Researcher: The target is the lipoprotein-releasing system ATP-binding protein LolD from Actinomycetes: MVLHQAPAPPASTIHAEQIVKIPTGSVGQPPILRGVSLDLSGGGLTAVVGPSGAGKTSLLYCLSGLDKPDQGQVWVNGTDLYSLGDEKRTRFLRGTASFVFQQYNLIGYLTVEENVRLPHALAKRRIDADAVTDILARFGLTEKRSARVSTLSGGEQQRAALCRAILMRPSVIFADEPTGALDTANTGIVLRVLRELATQDCSVVMVTHDVESAALADRIVFMRDGMIAHVTGRLGVDEILHTMARLGGR

The starting minibinder is: MKKEEVIKFLESLNEKNWKDYTPKNILFIIKFYLGLADKESLKEVLKEFKKTESSRKLAKYLMEKIEE

Backbone model:
């Protein structure tokens, strides 16, 4: 029924110009980000990699509207994020983006279903009850639907966070070390899901230190010392390791 | 309202070691999942938040991050 009148999916673009981020309260310390420019278009999975302290998480938070840069601009789907006030930016992001965090960011006293439904409730948008049932079943959470998320394993919590993220049908997904606290089996599940969500209509931007995770990406952004050092298409694990060793030698 | 839900969430962190969250993640949950994005309203809530030593430290730290 809806197929003949479905709206065109929004263009999935992320553009950043000369992003500078300075550590708060740290006199004399170098910037965390030193004028980073990046253009992600056409959707797909982008992995941001680099050593600890390279600025990966800071960049992700600046791109995602969570942490205002000290200089520079960020556009998501053509909207200049930081020209908006806090409330408008948050409202724009709720309609456009979903987030997957290493710490899950579930609300512990709520059930799985309550957490999963939160973004729709805040947007005052209806969701089909069958859609919630189906997504929970797809992620192996049917038996946990009414359980408080605080009683779940880390893998179950991340799968619940994925359900929450997917149901909003975002054009952008920001993932910060999404498998960093997971065992091997749950890591594989989460990465496969993120890979599948990354389409021409949905850009997935993932920060990770894990080379095997980065090898799944369509585009790999190598960071060092607050700068983008190299950008490439898909590489195998050995190629990523070689590239990191070459860049890290300087 | 929103303020009461934010206080409930913050109090749940005192019962769970709040050190498992980063301050930015706590603020993200408040703004994005609990709907309190207005800076001045959030400051008011943090002043009202319960006054144990742990809650005072959390409130102080979050207050500093709001100003950033």
């Amino acid at each position: 029924m809806v197929l003949h009148q479905a709206p065109a999916p929004p263009a999935s673009t992320i553009h950043a110009e000369q992003i500078v981020k300075i550590p708060t309260g740290s006199v004399g310390q170098p910037p965390i980000l030193r004028g980073v420019s990046l253009d992600l278009s056409g959707g797909g999975l982008t992995a941001v990699v680099g050593p600890s302290g390279a600025g990966k998480t800071s960049l992700l938070y600046c791109l995602s509207g969570l942490d205002k840069p000290d200089q520079g601009q960020v556009w998501v789907n053509g909207t200049d994020l930081y020209s908006l006030g806090d409330e408008k930016r948050t409202r724009f992001l709720r309609g456009t983006a979903s987030f997957v965090f290493q710490q899950y960011n579930l609300i512990g006293y709520l059930t799985v279903e309550e957490n999963v439904r939160l973004p729709h409730a805040l947007a005052k948008r209806r969701i089909d009850a069958d859609a919630v049932t189906d997504i929970l079943a797809r992620f192996g959470l049917t038996e946990k639907r009414s359980a408080r998320v605080s009683t779940l394993s880390g893998g179950e919590q991340q799968r619940a966070a994925l359900c929450r993220a997917i149901l909003m049908r975002p054009s952008v997904i920001f993932a910060d070390e999404p498998t960093g606290a997971l065992d091997t089996a749950n890591t594989g599940i989460v990465l496969r899901v993120l890979r599948e969500l990354a389409t021409q209509d949905c850009s997935v931007v993932m920060v990770t230190h894990d080379v095997e995770s980065a090898a799944l990406a369509d585009r790999i952004v190598f960071m060092r010392d607050g700068m983008i050092a190299h950008v490439t298409g898909r590489l195998g694990v050995d190629e990523i390791l070689h590239t990191m060793a070459r860049l890290g030698g300087r | 309202m929103k303020k009461e839900e934010v206080i409930k969430f913050l109090e749940s962190l005192n019962e769970k070691n709040w050190k498992d969250y980063t301050p930015k993640n706590i603020l993200f949950i408040i703004k994005f999942y609990l709907g309190l994005a207005d800076k001045e309203s959030l400051k008011e809530v943090l002043k009202e938040f319960k006054k144990t030593e742990s809650s005072r430290k959390l409130a102080k730290y979050l207050m500093e991050k709001i100003e950033e």

Modeller: Every structure and binding effect here is computationally predicted rather than measured.

Researcher: Could you tell me whether T22I, A37L and K39N make this a weaker binder?

Modeller: Yes, far weaker in the prediction. Binder loop residues Thr22 and Ala37, and Lys39 in helix 3, originally only graze the target. The mutant cannot be placed reliably, so contacts don't explain the loss. The starting sequence remains the working design.

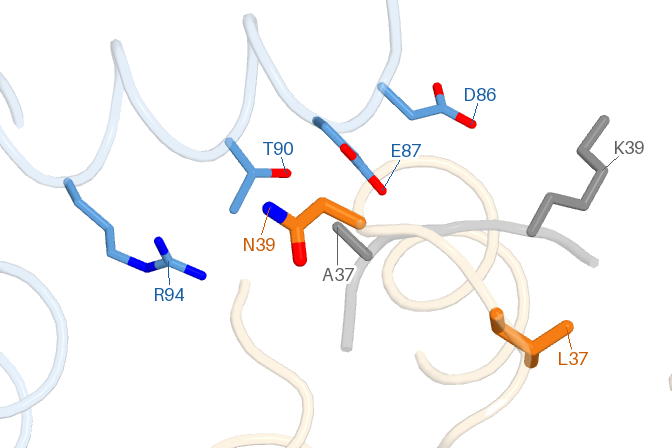
A37L and K39N overlaid on the earlier pose, with old side chains gray, new ones orange, and target Asp86, Glu87, Thr90 and Arg94 blue. Only one of the repeated predictions is pictured each time, with dashes for its possible hydrogen bonds; the description keeps to bonds found in a majority of the models.

Researcher: Are F9Y and K24V likely to strengthen binding?

Modeller: Yes, a gain is predicted, and this becomes the working design. In binder helix 2, Val24 gives up lysine's salt bridge to target Asp67 but packs against Tyr61, Leu66 and Asp67, suggesting that a compact nonpolar group suits this patch. Binder position 9 still meets target Tyr109. Either mutation could be responsible.

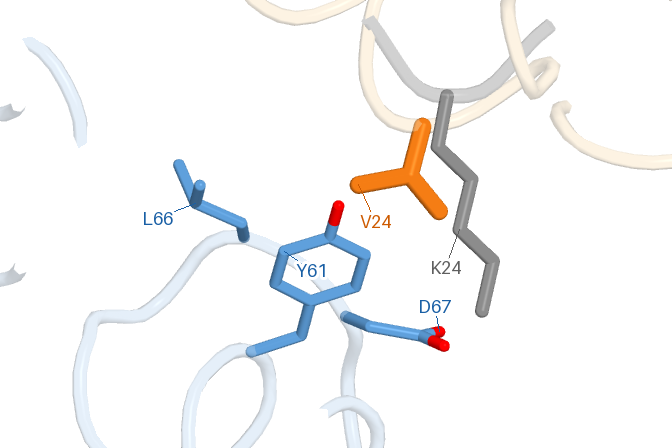
K24V beside target Tyr61, Leu66 and Asp67.

Researcher: What is the net effect of adding K8G and E68N?

Modeller: A predicted loss in binding, so neither stays. Glycine in binder helix 1 removes most of Lys8's contact with target Tyr109. At the binder's tail, neutral Asn68 loses glutamate's salt bridge to target Lys21 and hydrogen bond to Thr24.

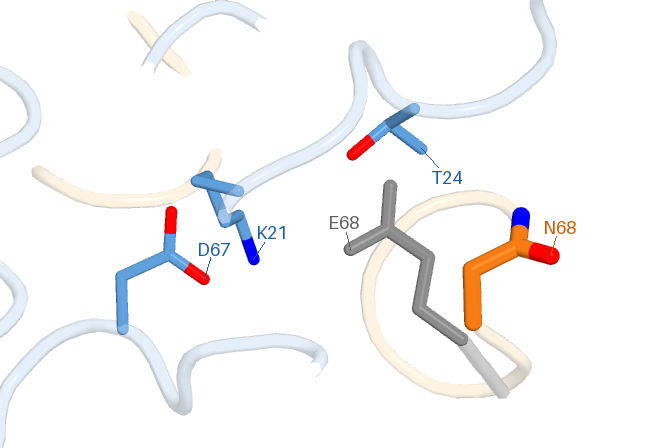
E68N near target Lys21, Thr24 and Asp67.

Researcher: True or false: K50A, E64K and I66V weaken binding.

Modeller: False, predicted binding strengthens, and all three join the working design. None of these binder positions, in a loop and helix 4, had a lasting target contact, and now Lys64 merely brushes target Gly25. The contacts leave this gain unexplained.

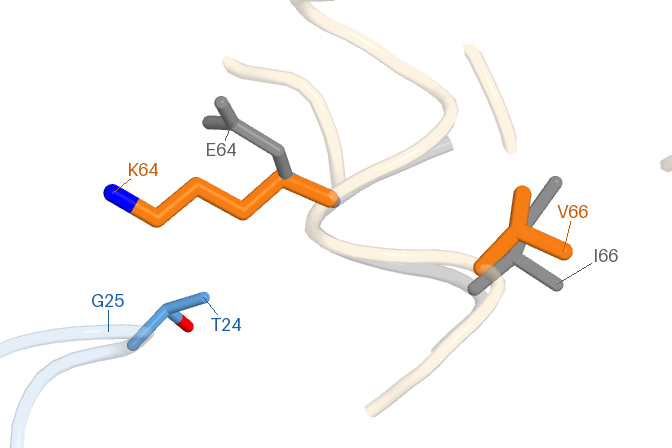
E64K and I66V with target Thr24 and Gly25.

Researcher: I wonder whether F28M and I29T make it a weaker binder.

Modeller: Stronger, in fact, as modelled, so both are kept. In binder helix 2, flexible Met28 retains phenylalanine's contacts with target Leu66, Phe99 and Phe101 and also reaches Asn105. Binder Thr29 hydrogen-bonds to that asparagine, where isoleucine only packed. Together they may better match a hydrophobic patch with a polar edge.

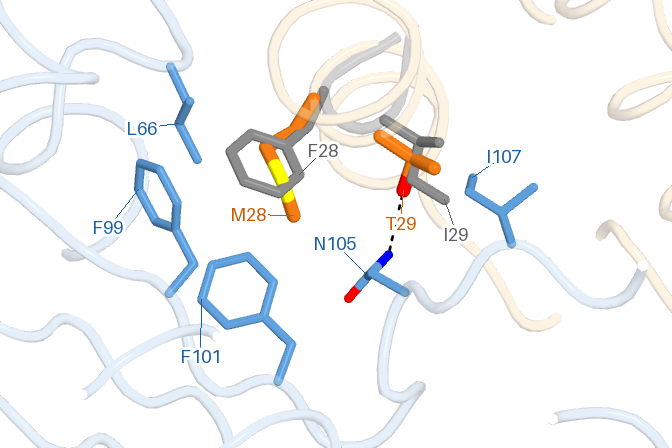
F28M and I29T with target Leu66, Phe99, Phe101 and Asn105.

Researcher: Are E5D and N25E likely to improve binding?

Modeller: No, they are predicted to be about neutral, and the working design stands. The binder's shorter Asp5 keeps only the backbone hydrogen bond to target Tyr109. Binder Glu25 loses asparagine's hydrogen bonds to target Gln103 and Asn105 but rests against Phe101, which may compensate.

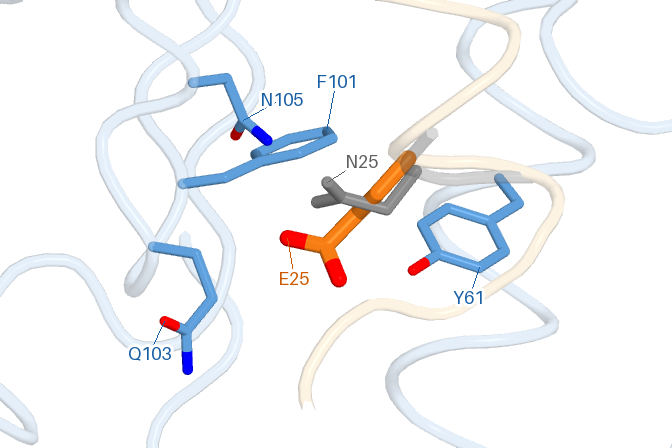
N25E among target Tyr61, Phe101, Gln103 and Asn105.

Researcher: What do M28Y and Y33D do to binding overall?

Modeller: They give a computed net loss and are dropped. Binder Tyr28 keeps the hydrophobic contacts but misses target Asn105. Binder Tyr33 lay against target Asn105, Ile107 and Arg164, whereas aspartate touches Leu118 and forms a salt bridge with Arg164. That charge pair may not repay the lost aromatic packing.

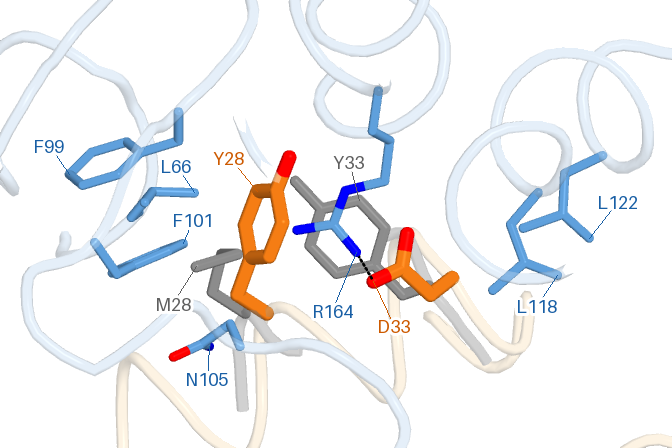
M28Y and Y33D with target Phe99, Asn105, Leu118 and Arg164.

Researcher: True or false: E5F and G35E make a weaker binder.

Modeller: True, according to the prediction, so neither is kept. Binder Phe5 cannot make glutamate's side-chain hydrogen bond to target Tyr109. Binder Glu35 packs against target Leu122, which glycine only skimmed, but replacing a flexible glycine could strain that loop.

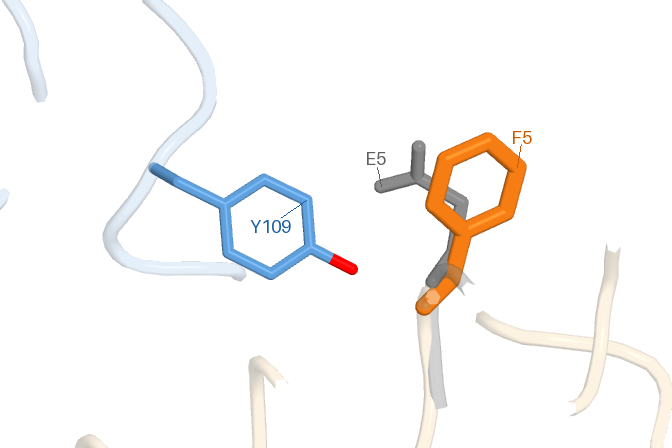
E5F beside target Tyr109.

Researcher: Can you tell me whether K8E and M28G weaken binding?

Modeller: Yes, modelled binding weakens, and the working design stays. Binder position 8 still lies against target Tyr109 despite the charge reversal. Binder Gly28, however, loses nearly all of methionine's packing on target Leu66, Phe99, Phe101 and Asn105. Uncovering that patch, and perhaps loosening helix 2, seems the likelier cause.

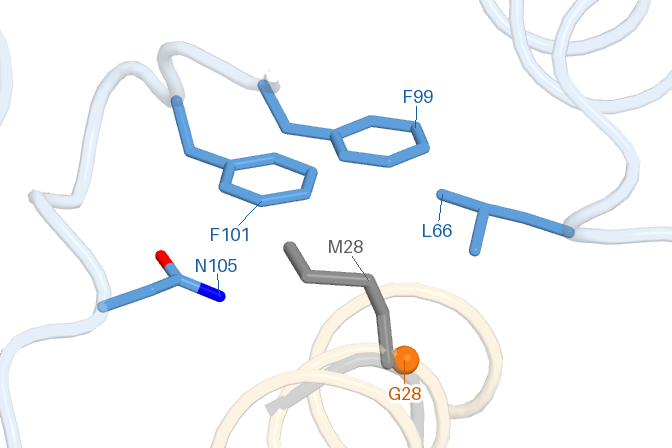
M28G with target Leu66, Phe99, Phe101 and Asn105.

Researcher: Are V24W, N25S and K65Q likely to strengthen binding?

Modeller: No, they are expected to weaken it and are set aside. Binder Trp24 keeps valine's partners and adds a hydrogen bond to target Asp67. But binder Ser25 loses the bond to target Gln103, and binder Gln65 loses lysine's salt bridge to target Asp67 and hydrogen bond to Thr24. Those losses may outweigh the addition.

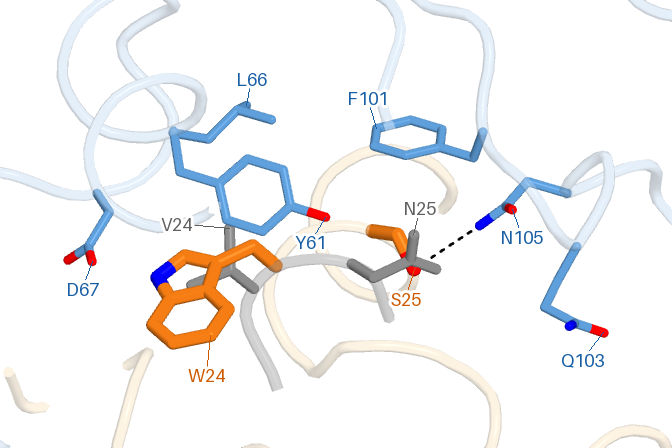
V24W and N25S near target Tyr61, Asp67, Gln103 and Asn105.

Researcher: What is the net effect of K8F, V24F and K65Y?

Modeller: A large predicted loss, so none carries forward. Binder Phe8 still meets target Tyr109, but binder Phe24 loses target Leu66, and binder Tyr65 replaces none of lysine's contacts. Binder Asn25 also loses its bonds to target Gln103 and Asn105, perhaps because the ring at position 24 shifts helix 2.

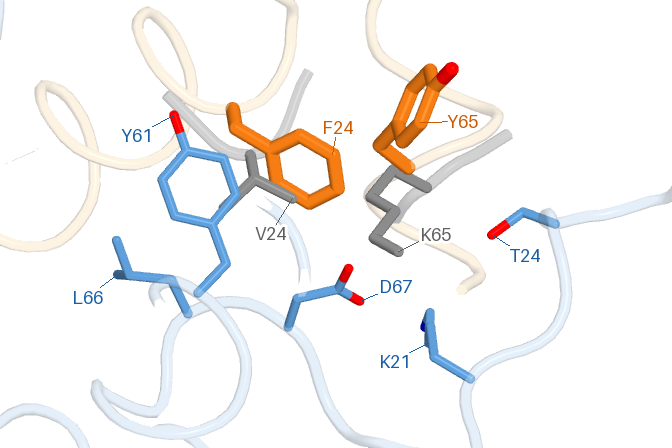
V24F and K65Y with target Thr24, Tyr61, Leu66 and Asp67.

Researcher: True or false: F32M and L34F weaken the binder.

Modeller: False; computed binding barely shifts, and the working design is unchanged. In binder helix 2, Met32 keeps phenylalanine's contacts with target Leu93, Arg94 and Phe99, though not Leu66 or Thr90. Binder Phe34 meets target Ile107 as leucine did. Both remain hydrophobic, which may be enough.

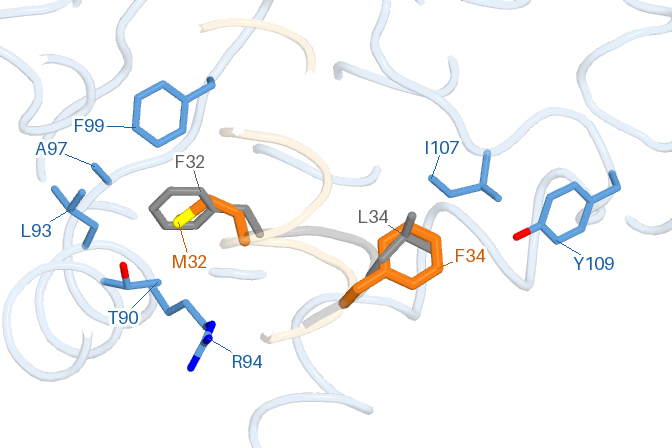
F32M and L34F with target Leu93, Arg94, Phe99 and Ile107.

Researcher: I wonder whether E5D, N25H and K39Y give a weaker binder.

Modeller: Yes, weaker as predicted, so they are left out. Binder Asp5 again loses a hydrogen bond to target Tyr109, while binder Tyr39, like lysine, hardly reaches target Asp86. Binder His25 trades target Gln103 for Tyr61 and Phe101, bonding to Asn105 only through backbone. Since E5D appeared in a neutral design, the bulkier histidine is a plausible suspect.

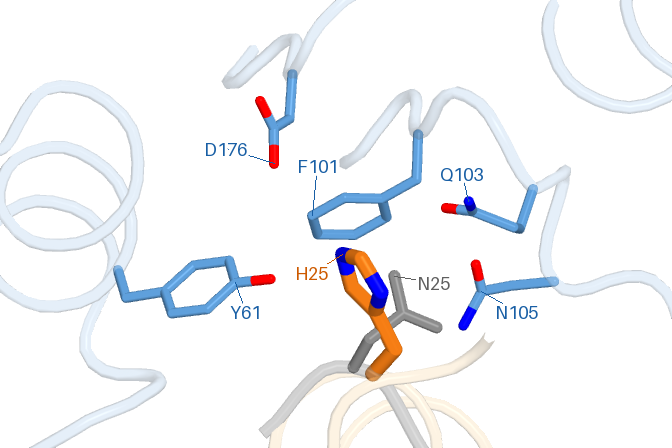
N25H among target Tyr61, Phe101, Gln103 and Asn105.

Researcher: Are T29L and L34F likely to tighten binding?

Modeller: No, predicted binding is far weaker, and both are discarded. Binder Leu29 packs against target Asn105 and Ile107 but cannot make threonine's hydrogen bond, and binder Asn25 loses its bonds to target Gln103 and Asn105. Binder Phe34 still touches target Ile107 and was tolerated earlier, which points toward leucine disrupting the polar network.

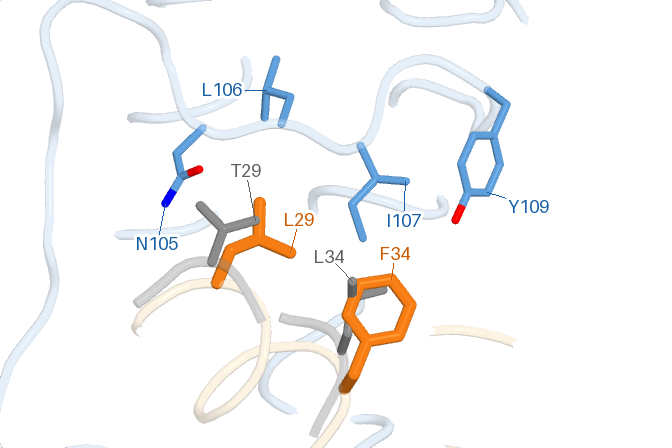
T29L and L34F near target Asn105, Leu106, Ile107 and Tyr109.

Researcher: What is the net effect of Y21F and K39R?

Modeller: Essentially none is predicted, so the working design stays. In a binder loop, Phe21 rests on target Gln103 as tyrosine did, suggesting the hydroxyl is dispensable. Binder Arg39 turns lysine's glancing contact with target Asp86 into a salt bridge, without evident benefit.

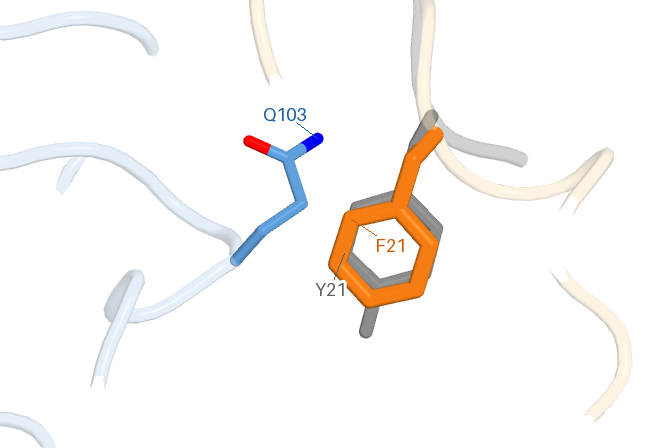
Y21F beside target Gln103.

Researcher: Which design is best overall?

Modeller: The one carrying F9Y, K24V, F28M, I29T, K50A, E64K and I66V. Its interface is confidently modelled, and its predicted binding is far stronger than at the start: MKKEEVIKYLESLNEKNWKDYTPVNILMTIKFYLGLADKESLKEVLKEFAKTESSRKLAKYLMKKVEE

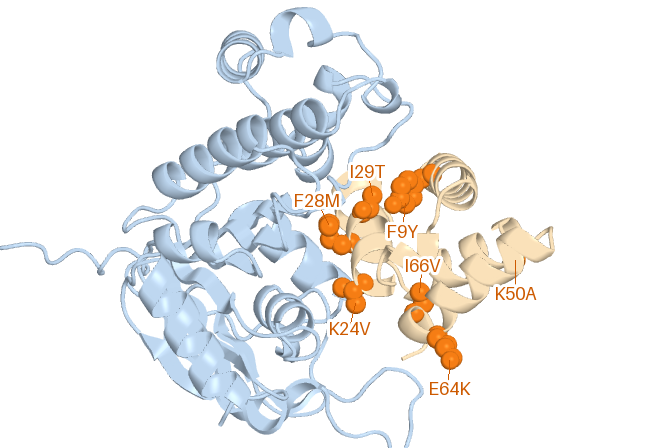
The final complex, with the target pale blue, the binder pale orange and the mutated side chains as orange spheres.

Researcher: What does this target want from a binder?

Modeller: The predictions favor an interface carried by binder helix 2, although mutations always came in groups, so individual preferences are inferred. They favor a compact nonpolar residue at position 24 against target Tyr61 and Leu66, and methionine at 28 over target Phe99 and Phe101. Binder positions 32 and 34 accept more than one hydrophobic side chain, while tyrosine suits 33, beside target Ile107 and Arg164.

Around target Gln103 and Asn105, they favor small hydrogen-bonding residues, the binder's Asn25 and Thr29, though glutamate appears tolerated at 25. At the edges, binder Glu5 and Lys8 engage target Tyr109, and binder Lys65 and Glu68 pair with target Asp67 and Lys21, respectively.

Within the binder, the predictions argue against aromatics at 24, glycine at 28, leucine at 29, aspartate at 33, and removing the charges at 65 and 68.